A phenylalanine presents its aromatic ring from one helix of the target, a Marinitoga response regulator with a CheY-like receiver domain and an AraC-type DNA-binding domain. The sequence here may cover just one domain, and the binder is a nanobody (VHH).

Target: MPVTVLVVDDSKFDRIILKDMLENLGYMVVGEAENGKEAVKEYFKTMPDIVLMNLMMPVMNGIEAMTFILENDPSANIIVTSSSSEKKYVTEAIKNGAKDFLVIPIKEKKLIEAIENILSAK

Starting nanobody: EVQLVESGGGTVQPGGSLRLSCEVSGTSFSNYLMGWDRQAPGKQRELVATIFDNGVIEYADSVKGRFAISRDKDKNTVYLEMNNLKPEDTAVYYCDVFLIDKASLGYYDSWGQGTQVTVSS

Predicted starting complex, target first:
Amino acid sequence: MPVTVLVVDDSKFDRIILKDMLENLGYMVVGEAENGKEAVKEYFKTMPDIVLMNLMMPVMNGIEAMTFILENDPSANIIVTSSSSEKKYVTEAIKNGAKDFLVIPIKEKKLIEAIENILSAK
Amino acid sequence: EVQLVESGGGTVQPGGSLRLSCEVSGTSFSNYLMGWDRQAPGKQRELVATIFDNGVIEYADSVKGRFAISRDKDKNTVYLEMNNLKPEDTAVYYCDVFLIDKASLGYYDSWGQGTQVTVSS
Repeated sequence: MPVTVLVVDDSKFDRIILKDMLENLGYMVVGEAENGKEAVKEYFKTMPDIVLMNLMMPVMNGIEAMTFILENDPSANIIVTSSSSEKKYVTEAIKNGAKDFLVIPIKEKKLIEAIENILSAK
Repeated sequence: EVQLVESGGGTVQPGGSLRLSCEVSGTSFSNYLMGWDRQAPGKQRELVATIFDNGVIEYADSVKGRFAISRDKDKNTVYLEMNNLKPEDTAVYYCDVFLIDKASLGYYDSWGQGTQVTVSS
């Protein structure tokens, strides 16, 4: 079974780019979401192996969505993405249970490394 | 079976106020989010407000400062106070509930039949 991925980002353009990258790498995008409410719903509907979660969404940021998911499923593998590399947000994401952090625009090599590190640690 | 009973819709003049209620019954699930969506004729359904069981609240930008969502956990009821209503707020308002069974990670996703809100001069 291919590795399944949920893509969460309020930017449709960024979701298209990331979905294309993931699918070309042999991953299966099983869902998309553009806000925190949709992200939570899509997570429990699709139960993906990996979540790529944009940190800086306008209504509900990625930290809040991630926290809710992890409270209900501590096994969730969430990689946070952001155009901002500020240490405050990276530190907060990791403290709240993110498995990794990727800077937008996401590099293919970095994406593969992040996913493989998470799945091999199991 | 989970049941949602919506009330409080109606017709008001611009600048008026309404309070919507949604009572949820038939559930023993403890981890959930509740909220309101709306749909105007010929338009896509849009998020209005959401409240999570941990107290986090989301509002659509178009309603921030005018609408307030709240919850009474004892009555299992969510409210939407709508103030300074505008003609563009005219829509069918839907209460929605997303429930998670933490043990099984099963979910229940349901919404009501809707209540009409009409803002007209």

Every structure and outcome below is a computed prediction, and none is a laboratory measurement. Numbering runs sequentially along each chain, without an antibody scheme. Each candidate makes substitutions in the baseline, the best nanobody so far.

## Candidate 1

The starting design has no reliable placement on the target, so its contacts are unknown. What happens with Y32R and L33W in CDR1, together with D96S and F98H in CDR3?

Result: The candidate ranks worse and is dropped. Its placement is also uncertain, so contacts cannot explain the difference.

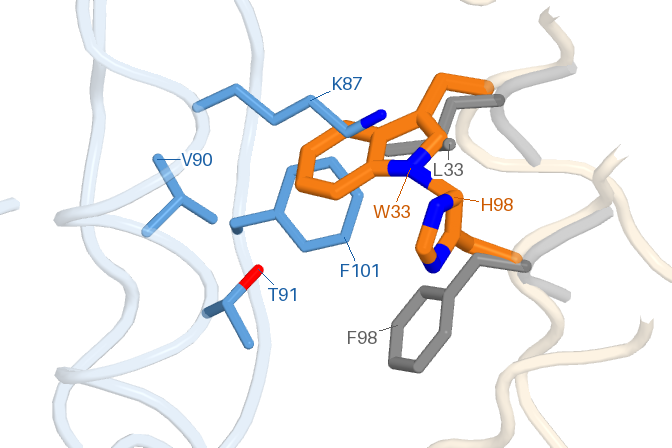
L33W and F98H near target Lys87, Val90, Thr91 and Phe101, with the old binder laid onto the new pose, old side chains in gray, new ones in orange and target residues in blue. Throughout, dashed lines are the polar contacts of just the one model drawn; only those that persist from model to model count as bonds in the text.

## Candidate 2

F98E and L105K put charges in place of two hydrophobic CDR3 side chains whose partners are unknown. How does the design respond?

Result: It ranks worse, and the baseline stands. Losing hydrophobic surface may matter, but there is no dependable pose to confirm this.

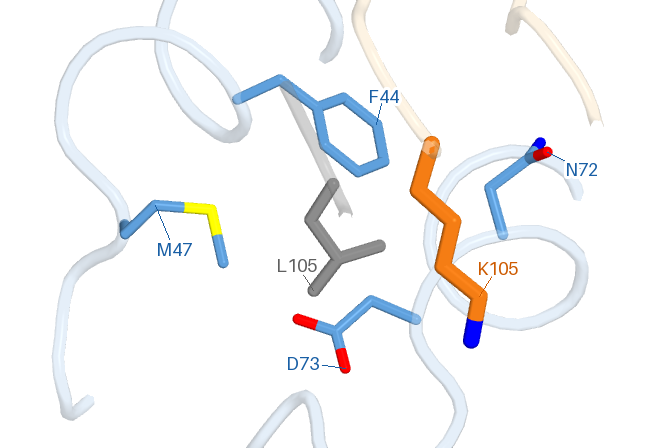
L105K beside target Phe44, Met47, Asn72 and Asp73.

## Candidate 3

K102Q removes a positive charge from CDR3 while keeping a long polar side chain. With no contacts established for binder Lys102, which way does the ranking move?

Result: This candidate ranks worse, so the lysine stays. Neither version settles on the target clearly enough to show why.

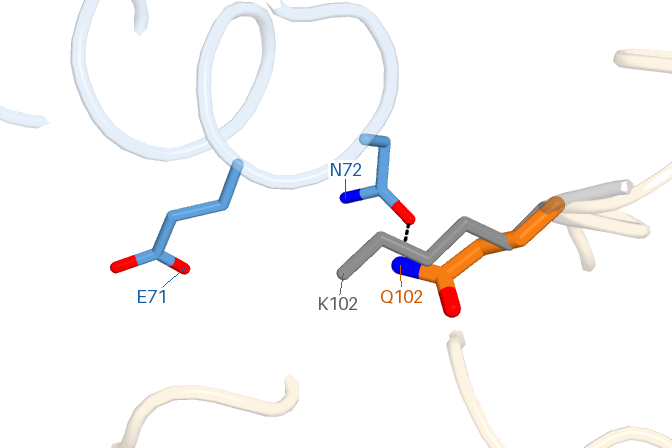
K102Q beside target Glu71 and Asn72.

## Candidate 4

Binder Leu33 in CDR1 likewise has no assigned partner. What does L33P do?

Result: Proline ranks worse and is discarded. It restricts the backbone and removes an amide hydrogen, which could disturb the loop, though the pose remains unresolved.

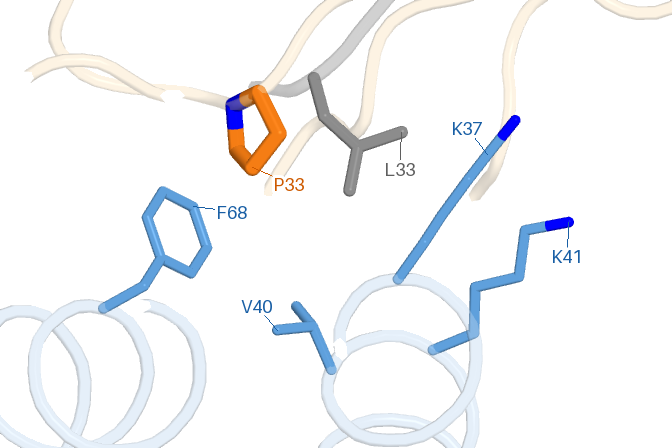
L33P near target Lys37, Val40, Lys41 and Phe68.

## Candidate 5

N31R in CDR1 and D53Y in CDR2 enlarge two small polar residues of unknown contacts and make the binder more positive. How does the pair fare?

Result: The pair ranks worse, leaving the starting design as the baseline. No trustworthy placement emerges to explain the outcome.

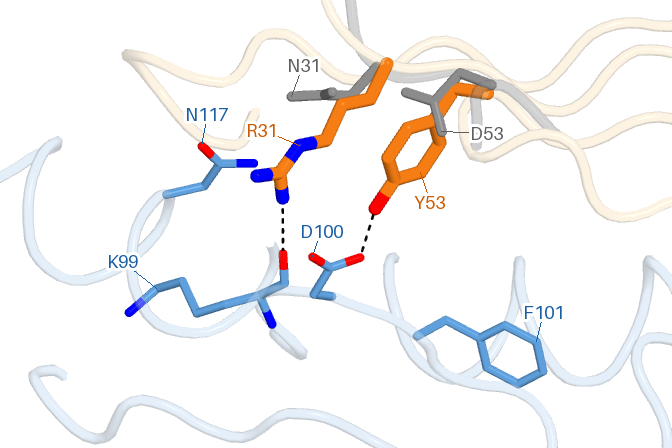
N31R and D53Y near target Lys99, Asp100, Phe101 and Asn117, with the old binder laid onto the new pose.

## Candidate 6

Y32N exchanges a CDR1 aromatic ring, with no known partner, for a small amide. What follows?

Result: The modelled interface improves, and this becomes the baseline. The nanobody now takes a defined position, with its Asn32 just grazing target Phe68. So faint a contact hardly explains the gain, which may come from an indirect effect on the loop.

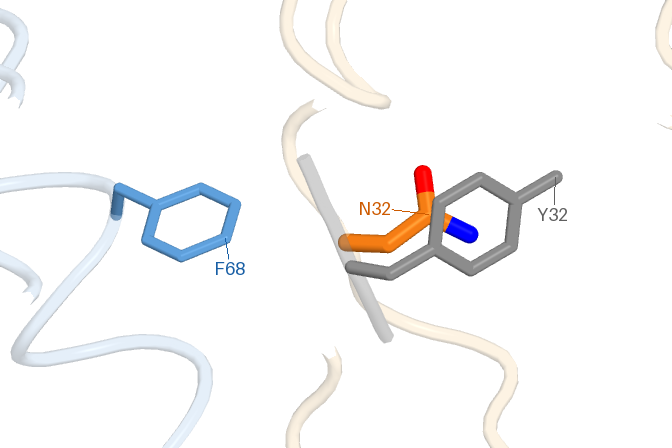
Y32N beside target Phe68.

## Candidate 7

Binder Asn32 grazes target Phe68, and Val56 in CDR2 rests against target Glu64. In CDR3, Asp96 forms salt bridges with target Lys37 and Lys41, while Tyr108 has no consistent partner. What comes of combining N32W, V56Y, D96E and Y108V?

Result: The combination ranks better, and all four substitutions carry forward. Binder Tyr56 lies against target Met60, Asn61 and Glu64, hydrogen bonding to the backbone and side chain of that asparagine. Binder Glu96 keeps the salt bridges and also packs against target Lys41. Binder Trp32 still only brushes target Phe68, and binder Val108 makes no lasting contact.

Nearby, binder Glu58 trades contact with target Val59 and Met60 for packing and a hydrogen bond with target Asn61, and binder Phe52 leaves target Met60. The longer reach of the new tyrosine and glutamate plausibly helps, but no substitution is isolated. Since tryptophan is tolerated at position 32, small size alone is unlikely to explain the earlier gain there.

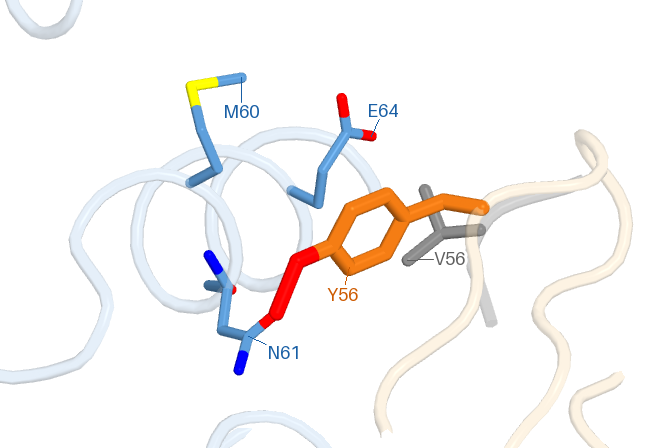
V56Y beside target Met60, Asn61 and Glu64.

## Candidate 8

Ile100 in CDR3 sits against target Phe44, Phe68 and Asn72. What is the effect of trimming it by one carbon with I100V?

Result: Valine ranks better and joins the baseline. It touches the same residues, so the contacts leave the gain unexplained, although a smaller branched side chain may fit more easily by the rings.

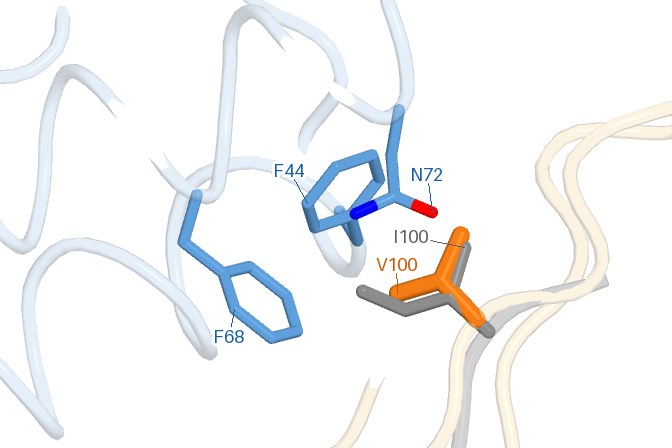
I100V among target Phe44, Phe68 and Asn72.

## Candidate 9

Asp53 in CDR2 has no persistent contact with the target. Does D53S make a difference?

Result: The modelled interface improves, and the serine is kept. It lightly touches target Phe68. A small neutral group may be easier to accommodate near that ring than a carboxylate, which prefers to stay hydrated.

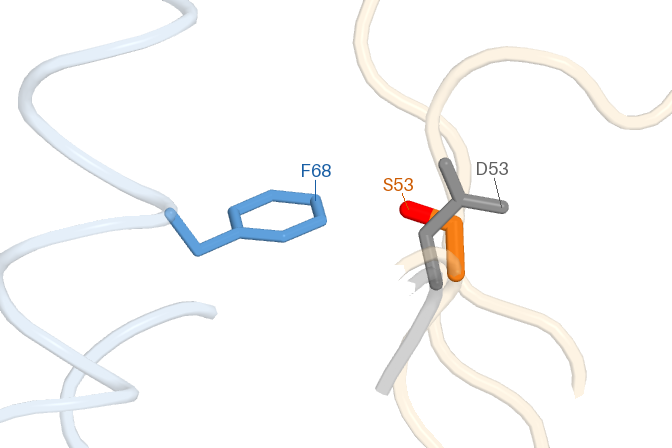
D53S beside target Phe68.

## Candidate 10

Binder Leu33 rests on target Lys37 and Val40, and binder Leu105 on target Met47 and Asp73. Binder Phe52 leans on target Phe68, which binder Ser53 skims. How do L33T, F52Y, S53A and L105V fare together?

Result: They rank far worse, and none is retained. Binder Thr33 loses the leucine's partners and only grazes target Phe68, while binder Val105 reaches target Met47 alone. Binder Tyr52 and Ala53 both pack against target Phe68, and the tyrosine hydrogen bonds to the backbone of target Gly36 and Lys37.

Elsewhere, binder Asn54 loses its hydrogen bond to target Glu64, and binder Tyr56 loses target Met60 and the backbone bond to target Asn61. The new hydrogen bonds apparently cannot offset these losses, though no single substitution can be blamed.

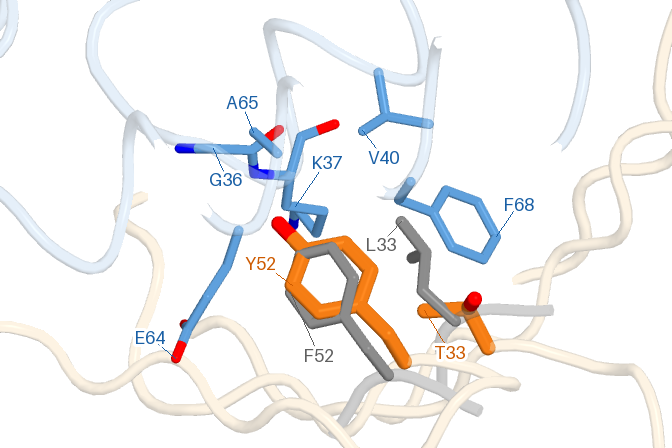
F52Y and L33T near target Gly36, Lys37, Val40, Glu64, Ala65 and Phe68.

## Candidate 11

Asp109 in CDR3 forms salt bridges with target Lys41 and Lys45. What happens when D109G removes its side chain?

Result: The modelled interface deteriorates sharply, so the aspartate stays. The nanobody no longer has a reliable placement. Lost charge pairing is a likely cause, but glycine's flexibility could contribute.

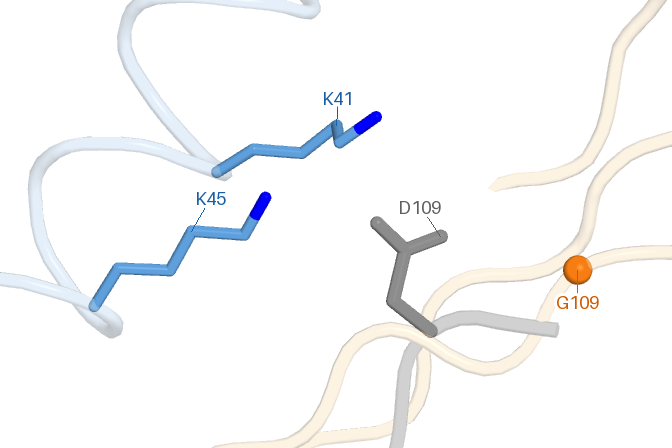
D109G near target Lys41 and Lys45, with the variant laid onto the earlier design's pose.

## Candidate 12

Asn31 in CDR1 makes glancing contact with target Phe68 and Asn72, while Tyr59 in CDR2 has no regular partner. What do N31S and Y59W bring?

Result: This pair ranks better and enters the baseline. Binder Ser31 nestles against target Phe68 and hydrogen bonds to target Asn72, whereas binder Trp59 finds no steady partner. Framework Asp37 of the binder also comes near target Glu38, a potentially repulsive pairing. The shorter serine may fit this spot more closely, but its effect cannot be separated from the tryptophan's.

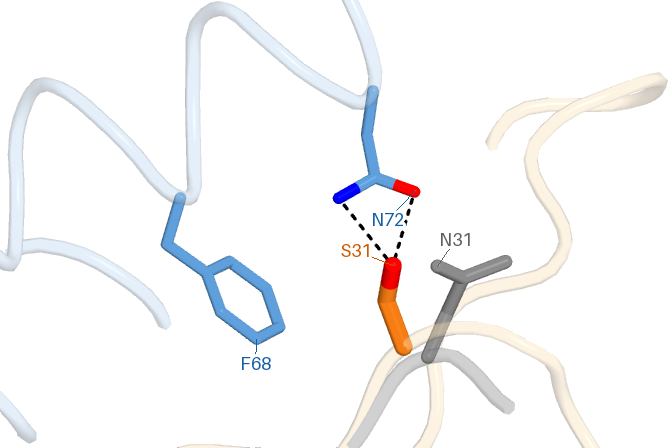
N31S beside target Phe68 and Asn72.

## Candidate 13

Binder Asp109 pairs with target Lys41 and Lys45 and now also packs against the latter. How does D109Q, which offers a longer, neutral polar side chain, compare?

Result: Glutamine ranks far worse, and the baseline is unchanged. The pose again becomes uncertain. Because glycine and glutamine share this outcome, the missing negative charge is the simplest inference.

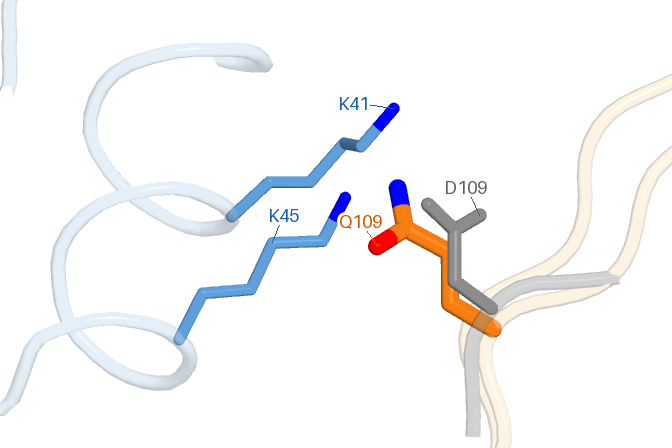
D109Q near target Lys41 and Lys45, with the variant laid onto the earlier design's pose.

## Candidate 14

Binder Ser31 and Phe52 both lie against target Phe68, and the serine hydrogen bonds to target Asn72. What results from S31T with F52H?

Result: The modelled interface deteriorates greatly, and both substitutions are dropped. Binder Thr31 keeps the serine's contacts and adds packing against target Asn72, but binder His52 scarcely reaches target Phe68. Binder Leu47 loses target Asn35, and binder Tyr56 loses its backbone bond to target Asn61, although binder Asp37 also moves away from target Glu38. The smaller, more polar histidine ring is the likelier cause, but it is not tested alone.

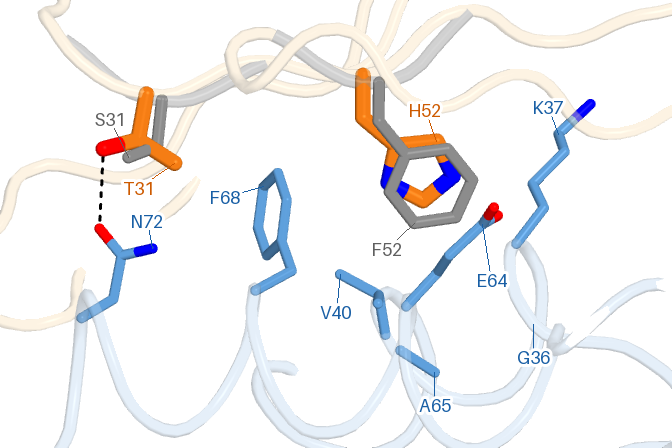
F52H and S31T with target residues including Lys37, Val40, Phe68 and Asn72.

## Candidate 15

Binder Phe52 contacts target Phe68, and binder Glu96 pairs with target Lys37 and Lys41. Binder Val100 meets target Phe44, Phe68 and Asn72, while binder Leu105 meets target Met47 and Asp73. Where do F52L, E96Y, V100P and L105F take the design?

Result: It ranks far worse, and the baseline holds. No dependable pose remains. Removing an acid while reshaping several hydrophobic contacts probably disrupts the fit, though each substitution's share is unknown.

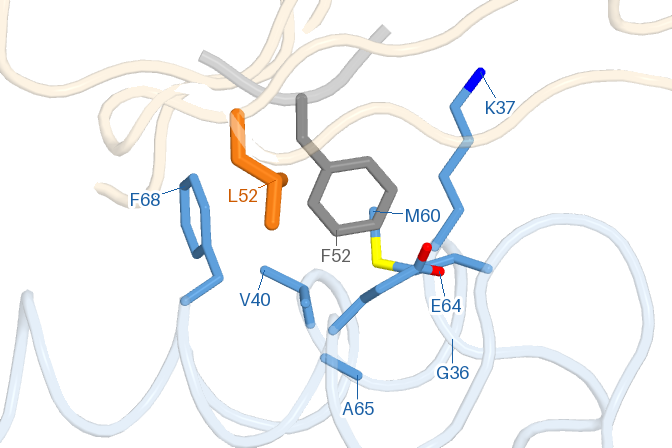
F52L with target residues including Val40, Met60, Glu64 and Phe68.

## The best design

Candidate 12 is the best overall and ranks far better than the start, with a confidently predicted interface. Relative to the start, it carries N31S, Y32W, D53S, V56Y, Y59W, D96E, I100V and Y108V.

Final nanobody: EVQLVESGGGTVQPGGSLRLSCEVSGTSFSSWLMGWDRQAPGKQRELVATIFSNGYIEWADSVKGRFAISRDKDKNTVYLEMNNLKPEDTAVYYCEVFLVDKASLGYVDSWGQGTQVTVSS

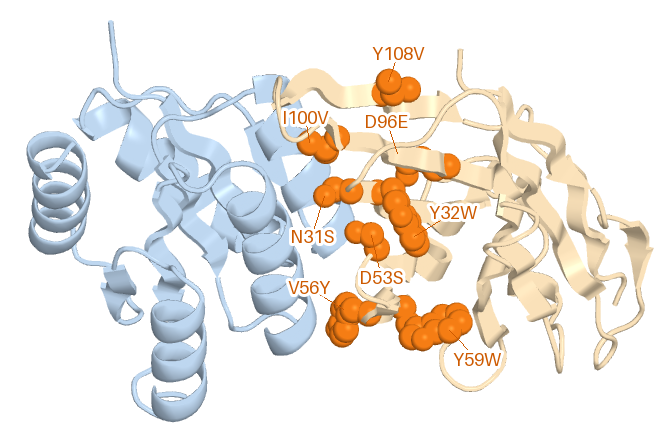
The whole final complex, with the target in pale blue, the binder in pale orange and side chains that differ from the start as orange spheres.

## What the target wants

The predictions favor acids facing the target's helical lysines. Binder Asp109, paired with target Lys41 and Lys45, has the clearest support. Binder Glu96 pairs with target Lys37 and Lys41, and binder Asp37 with target Lys37.

They also favor hydrophobic cover over target Val40, Phe44 and Phe68, supplied by binder Leu33, Phe52, Phe98, Val100 and Tyr107, with binder Leu105 reaching target Met47. Valine is preferred to isoleucine at position 100, and small neutral serines suit binder positions 31 and 53 beside target Phe68.

Hydrogen bonding side chains complete the modelled interface. Binder Tyr56 and Glu58 engage target Asn61, binder Asn54 meets target Glu64, binder Ser31 meets target Asn72, and binder Lys102 reaches the backbone of target Glu71.

The predictions argue most directly against neutralizing binder Asp109. L33P and K102Q also rank worse, though only in designs with uncertain poses. Replacing binder Phe52 or Leu105 looks risky too, but that evidence comes entirely from combined substitutions.